Student: The target is a plasmid stabilization protein from Pseudomonadota, with the sequence MKLVFSREARDDFVRLRTFIAEHDAAAAERIARALVQGIGRLTRHPRLGKRVAIAPEEFAPDEIRDWLVSAYVVRYLVLGDRVVVLRIWHEKEDRP

The starting binder is a nanobody: EVQLVESGGGLVQAGGSLRLSCVASGIPLGDYLTAWYRQPPGNERDWVATIMFDKTKYADSVKGRFTVSRDNAKNTLYLQMNSLEPEDTATYYCWDGVRFIWGQGTLVTVSS

Modelled complex:
Amino acid sequence: MKLVFSREARDDFVRLRTFIAEHDAAAAERIARALVQGIGRLTRHPRLGKRVAIAPEEFAPDEIRDWLVSAYVVRYLVLGDRVVVLRIWHEKEDRP
Amino acid sequence: EVQLVESGGGLVQAGGSLRLSCVASGIPLGDYLTAWYRQPPGNERDWVATIMFDKTKYADSVKGRFTVSRDNAKNTLYLQMNSLEPEDTATYYCWDGVRFIWGQGTLVTVSS
Repeated sequence: MKLVFSREARDDFVRLRTFIAEHDAAAAERIARALVQGIGRLTRHPRLGKRVAIAPEEFAPDEIRDWLVSAYVVRYLVLGDRVVVLRIWHEKEDRP
Repeated sequence: EVQLVESGGGLVQAGGSLRLSCVASGIPLGDYLTAWYRQPPGNERDWVATIMFDKTKYADSVKGRFTVSRDNAKNTLYLQMNSLEPEDTATYYCWDGVRFIWGQGTLVTVSS
């Protein structure tokens, strides 16, 4: 399957890497590699992620999923021959 | 400010048609994932239709009557509703699946 990043996901990746690098450049590089490798698994195993809950007992369409890579949530979309990474955030962030 | 704003709701007779719009401001909708949901009076919110790139999906109750579409140049999601029935009465919500943002809703009332 092909791996595609949304504009928002690319911005998220830059934001996260920049923030970490301001405190620990070596950690920023390790985490970036771990994210790329973890996300790469989705091209062979696109259903590794969990369905996304909108509310108690209400789920988003089955094509959208969340996959935890280390401490980072990767929200992605499975469409035909593509895995589209929509967002990336740290699990401690209060984000979508 | 990031917002989704629905419009086009109103009162319509059974058998009639309405076109709902959802305009995004502060963000581009993009092609990835947007949807319509509805909440009938006194009931839970139900999924209506989804558009992901050029793929569309519909709830069984609206198949063949409703059409979802998107115009990225206008940053707008549409729901064309035909052959309306009283059971379609609800507040209709636009949803952005990239940012998990809801609009404030537009009321559709279908009378006999």

How does it sit on the target?

Tutor: Numbering sequentially along each chain, the binder's Tyr32, Leu33, Met52 and Phe53 cover a largely hydrophobic face of the target's strands. Its Tyr37, Trp95, Phe100 and Trp102 gather around the target loop carrying Ile54 and Pro61. Salt bridges join binder Arg45, Lys57 and Arg99 to target Glu58, Glu63 and Glu8, respectively. All structures and binding effects here are computed, and only experiments could confirm them.

Student: Each variant is compared with the best design so far, the parent. What happens with M52L, in CDR2?

Tutor: Met52 lies against the target's Glu63 and Leu79. The edit is expected to hurt, so methionine stays. The variant has no reliable pose, but branched leucine may fit less easily than a slender, flexible methionine.

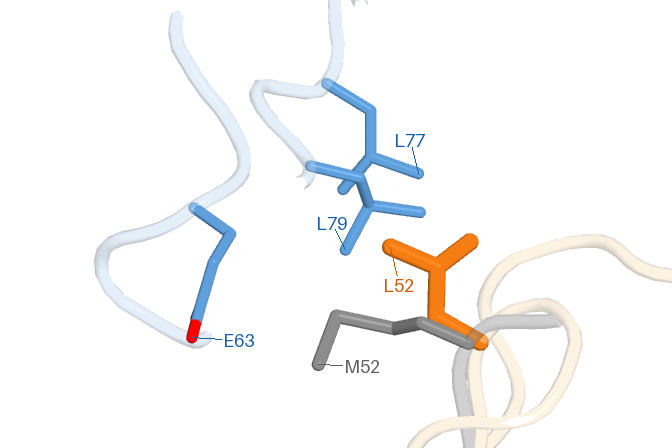
M52L is laid onto the parent's pose, with the old side chain gray, the new one orange, and target Glu63, Leu77 and Leu79 blue. Dashes in these pictures mark polar contacts in a single prediction; the discussion ignores those that don't recur across predictions.

Student: In CDR1, Tyr32 rests on target Ser6, Val84 and Leu86. What about Y32M?

Tutor: It is expected to hurt and is dropped. Methionine's contacts are uncertain, though it plausibly covers this patch less well than a broad ring.

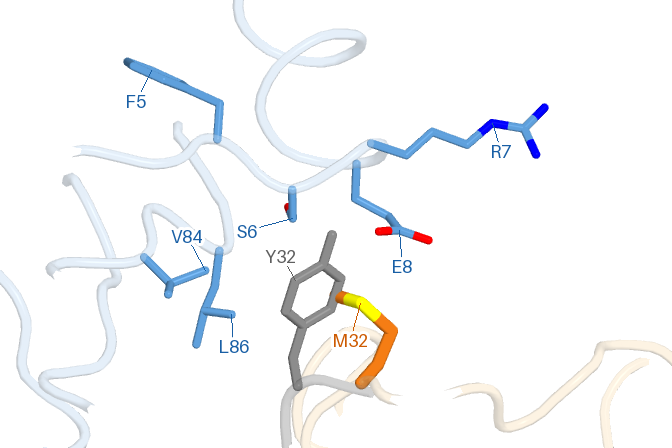
Y32M is shown near target Ser6, Val84 and Leu86.

Student: And V98F, where the CDR3 valine touches Glu8 on a target helix?

Tutor: That too is expected to hurt. No dependable pose emerges, so I can only suggest that the ring is too bulky there.

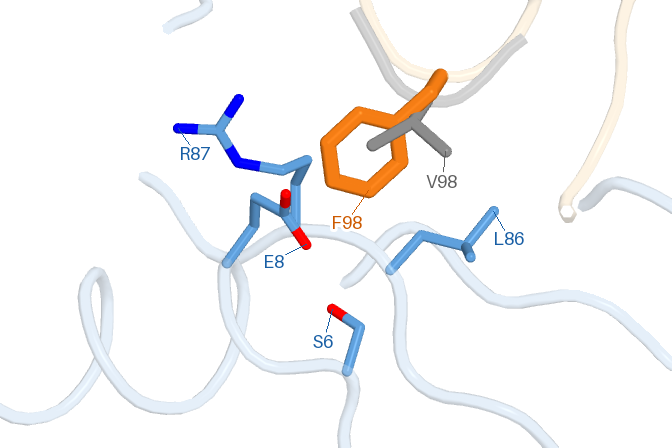
V98F appears with target Ser6, Glu8, Leu86 and Arg87.

Student: V98I adds one carbon at the same contact with Glu8. How does it fare?

Tutor: Even this edit is expected to hurt. Isoleucine cannot be placed with confidence, but since it keeps valine's branching and hydrophobicity, limited room is a reasonable guess.

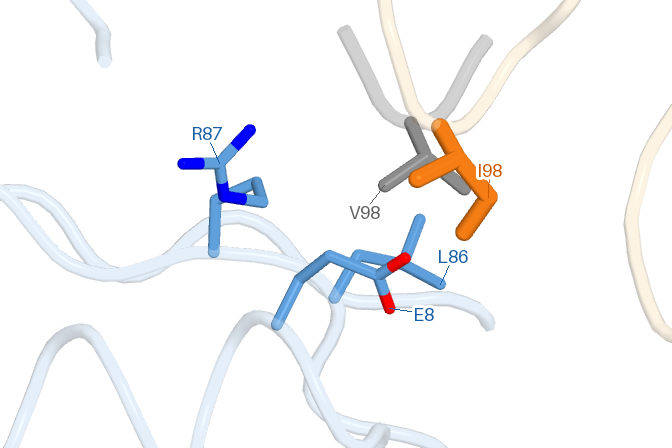
V98I is drawn beside target Glu8, Leu86 and Arg87.

Student: What does F100L do in CDR3?

Tutor: Phe100 nestles among target Val52, Ile54, Ile64 and Arg75. Leucine is expected to hurt, leaving the starting design as parent. Its contacts are unresolved, but a smaller side chain may fail to span the target's loop and strands as the ring does.

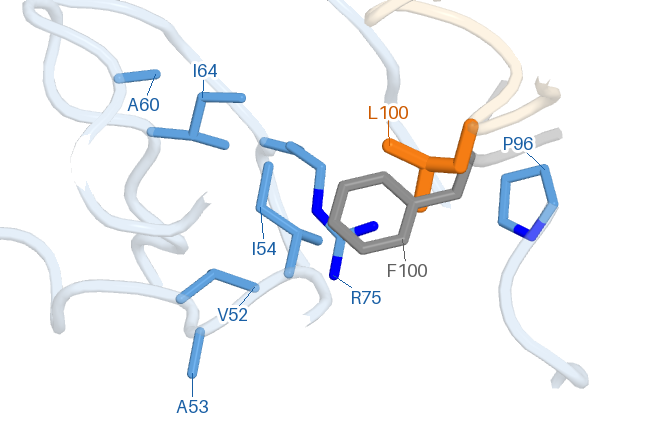
F100L is shown among target Val52, Ile54, Ile64 and Arg75.

Student: The binder's Asp54, in CDR2, has no consistent contact with the target. What about D54E?

Tutor: This edit is expected to help, and the variant becomes the parent. Glu54 forms a salt bridge with Arg82 on a target strand. The extra methylene probably lets the same negative charge reach its partner.

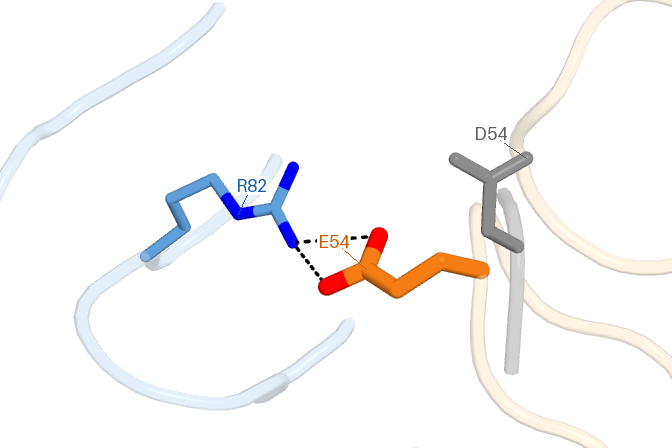
D54E is pictured with target Arg82.

Student: How does Y32F/R99H compare with that parent?

Tutor: Tyr32 covers target Ser6, Val84 and Leu86, while Arg99 in CDR3 pairs with target Glu8 and lies near the like charge of Arg7. Together the edits are expected to hurt greatly, and neither is kept. There is no trustworthy pose. Losing a hydroxyl or trading arginine for mostly neutral histidine could each matter, and this variant cannot separate them.

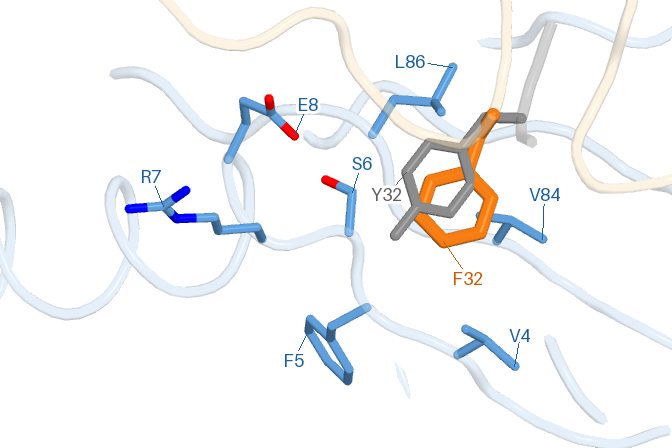
The Y32F edit of this pair appears with target Ser6, Arg7, Glu8, Val84 and Leu86.

Student: V98K puts a positive charge where valine touches target Glu8. What follows?

Tutor: It is expected to hurt badly. With the pose uncertain, nothing supports a new salt bridge. A long, charged side chain may not suit a site that holds compact valine, even with an opposite charge nearby.

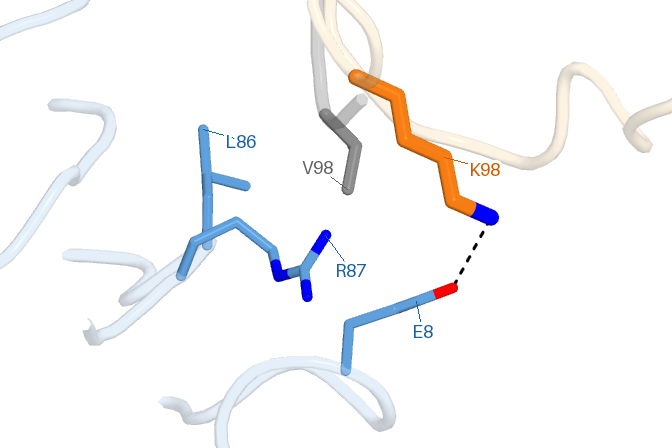
V98K is shown beside target Glu8, Leu86 and Arg87.

Student: And Y32W, changing the ring that meets target Ser6, Val84 and Leu86?

Tutor: Tryptophan is expected to hurt a great deal. Its placement is unclear, but aromatic character alone seems insufficient, perhaps because the double ring has a different size and shape.

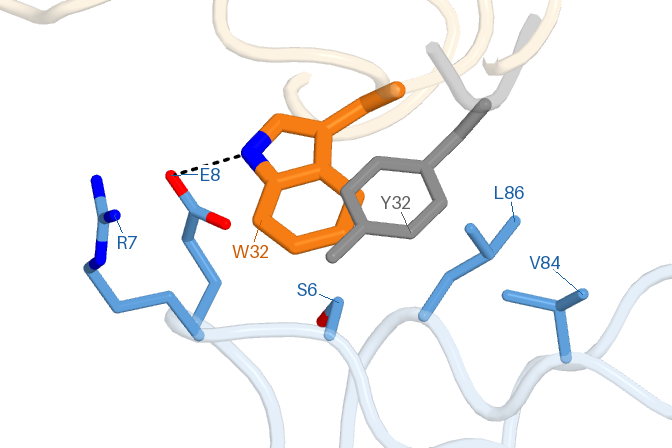
Y32W is drawn with target Ser6, Val84 and Leu86.

Student: What about Y32F by itself, on that same patch?

Tutor: It is expected to hurt severely, so it could account for the result of Y32F/R99H, although R99H may also be harmful. Only the hydroxyl is removed, which suggests that it matters. The contacts do not say why, since the parent shows no hydrogen bond from it to the target and the variant lacks a reliable pose.

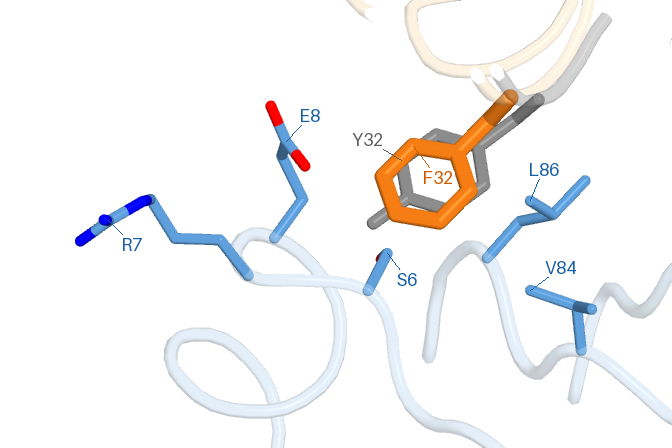
Y32F alone is shown near target Ser6, Val84 and Leu86.

Student: Y32L offers those three target residues an aliphatic side chain. How does that go?

Tutor: Leucine is expected to hurt, though less than phenylalanine or tryptophan. Its contacts are also uncertain. Hydrophobicity by itself apparently cannot reproduce tyrosine's fit.

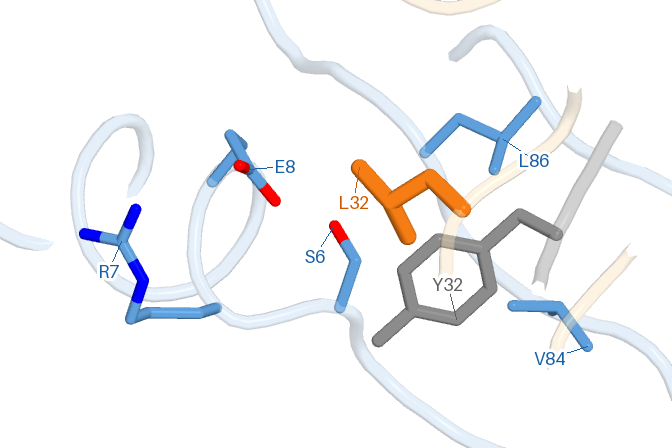
Y32L appears beside target Ser6, Val84 and Leu86.

Student: And V98G, which removes the side chain touching target Glu8?

Tutor: That is expected to hurt sharply, so the parent still carries only D54E. No firm pose is available, but glycine may both lose packing and loosen CDR3. Since larger replacements also fare poorly, valine's particular size seems to suit the site.

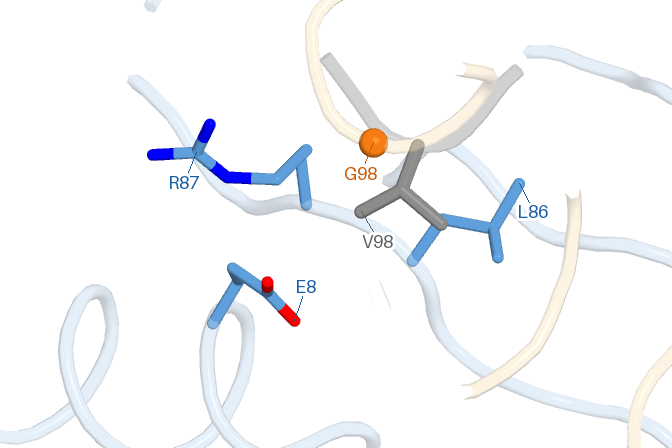
V98G is pictured with target Glu8, Leu86 and Arg87.

Student: What happens with L33I/F53P, across CDR1 and CDR2?

Tutor: In the parent, Leu33 touches target Ile64, and Phe53 lies over target Leu77, Leu79, Arg82 and Val84. The pair is expected to help greatly, and both edits join D54E in the new parent.

Ile33 reaches target Pro61 and Leu77 as well as Ile64, while Pro53 keeps only Leu79. The binder's Trp95 gains target Ile64 and loses Ile54, and its Lys55 stops resting on Leu79. Isoleucine may better fill the hydrophobic space between the target's loop and strands, and proline may stiffen CDR2, but neither can be credited separately.

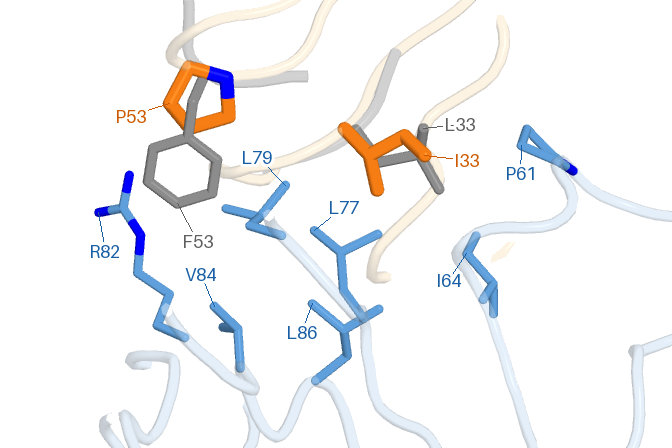
L33I/F53P is shown with target Pro61, Ile64, Leu77, Leu79, Arg82 and Val84.

Student: Arg99 now has its salt bridge to target Glu8 and a backbone hydrogen bond to target Arg95. What about R99S?

Tutor: Serine is expected to hurt substantially, so arginine stays. The new contacts are unresolved, but a short, neutral side chain cannot make that salt bridge, which is the likely cost.

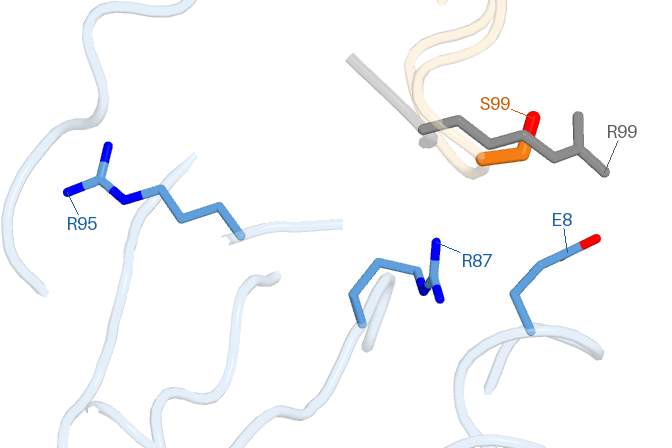
R99S is drawn near target Glu8, Arg87 and Arg95.

Student: And K55Y, where the CDR2 lysine forms a salt bridge with target Glu63?

Tutor: It is expected to hurt and is not kept. Tyr55 only grazes target Glu63 and Leu79, and binder Glu44 comes near the like charge of target Glu57. The ring seems to offer too little packing to repay the lost charge pair.

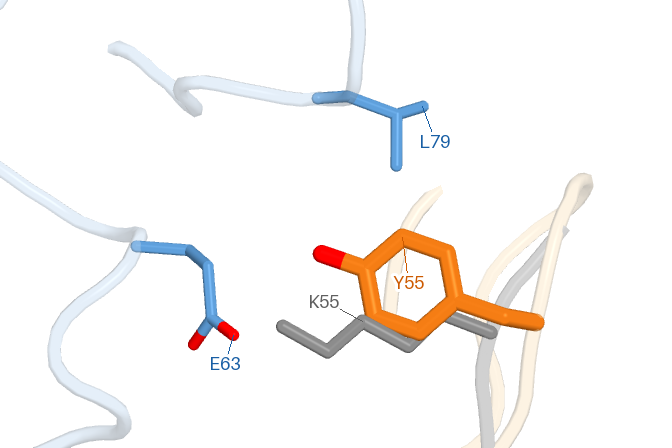
K55Y appears with target Glu63 and Leu79.

Student: Asp31 in CDR1 makes no lasting target contact. What does D31P do?

Tutor: Proline is expected to help, and this variant becomes the parent. Pro31 makes no lasting contact either. Elsewhere, binder Thr50 meets target Pro61, Trp95 regains target Ile54, and Arg99 approaches the like charge of target Arg87. The benefit is probably indirect, perhaps from restraining the loop that carries Tyr32 and Ile33.

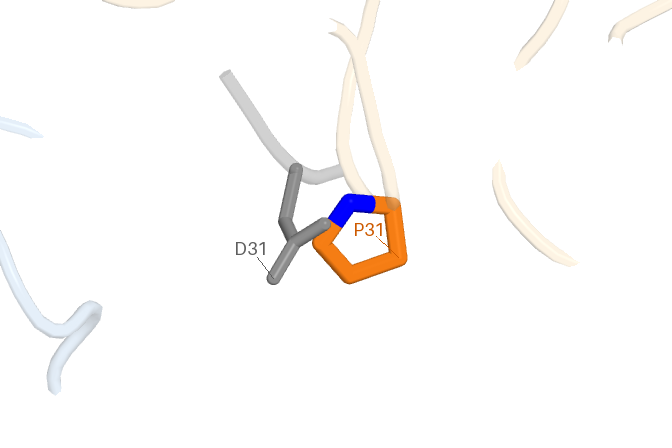
D31P is shown with no target residue close enough to draw.

Student: How does Y32M fare in this parent, where tyrosine still covers target Ser6, Val84 and Leu86?

Tutor: Here it is expected to hurt greatly, so tyrosine stays. Met32 holds on to Val84 and Leu86 but loses Ser6. Binder Thr50 also parts from target Pro61, and Phe100 from target Arg95. Tyrosine may span the patch in a way that helps seat the rest of the binder.

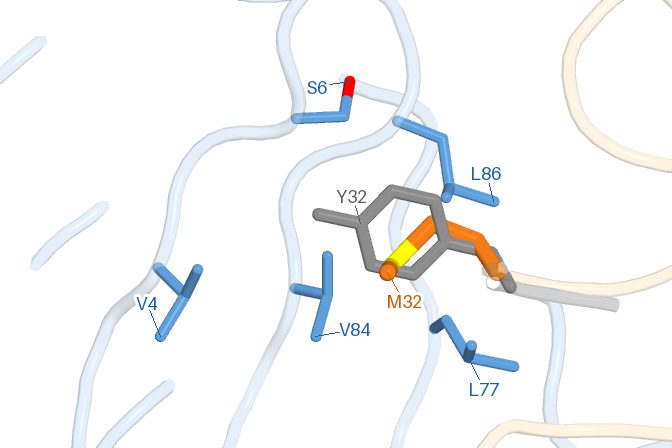
Y32M is pictured with target Val4, Ser6, Leu77, Val84 and Leu86.

Student: Which design is best overall?

Tutor: The one carrying D31P/L33I/F53P/D54E. Together these edits are expected to help greatly relative to the start, and the interface is modelled with confidence. Its sequence is EVQLVESGGGLVQAGGSLRLSCVASGIPLGPYITAWYRQPPGNERDWVATIMPEKTKYADSVKGRFTVSRDNAKNTLYLQMNSLEPEDTATYYCWDGVRFIWGQGTLVTVSS

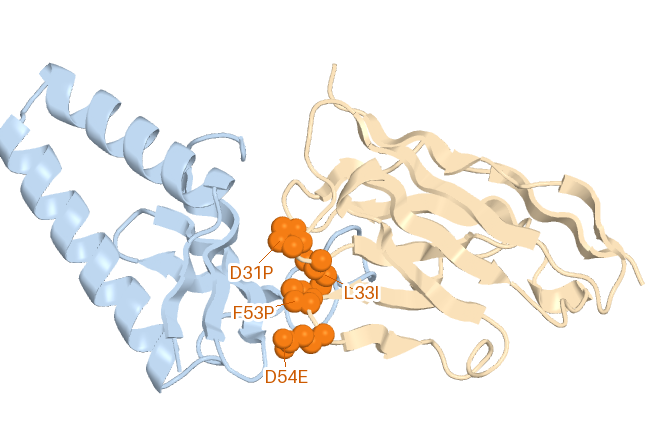
The final complex has the target in pale blue, the binder in pale orange, and the side chains of D31P/L33I/F53P/D54E as orange spheres.

Student: So what does this target want from a binder?

Tutor: The predictions favor closely fitted packing, with Tyr32 over target Ser6, Val84 and Leu86, flexible Met52 against Leu79, compact Val98 beside Glu8, and aromatic Phe100 between the target's loop and strands. The binder's Tyr37, Trp95 and Trp102 also line that loop, though no variant tests them.

Around this core, they favor positive side chains facing the target's glutamates: Arg99 at Glu8 and Lys55 at Glu63, alongside the untested Arg45 and Lys57. They also favor Pro31, Ile33 together with Pro53, and Glu54. That glutamate's salt bridge to target Arg82 is absent from the final model, where it lies near the like charge of Asp81, so the bridge should not be relied on.

They argue against replacing Tyr32 even with another aromatic, enlarging or removing the side chain of Val98, putting leucine at binder position 52 or 100, and giving up the positive charge at 55 or 99.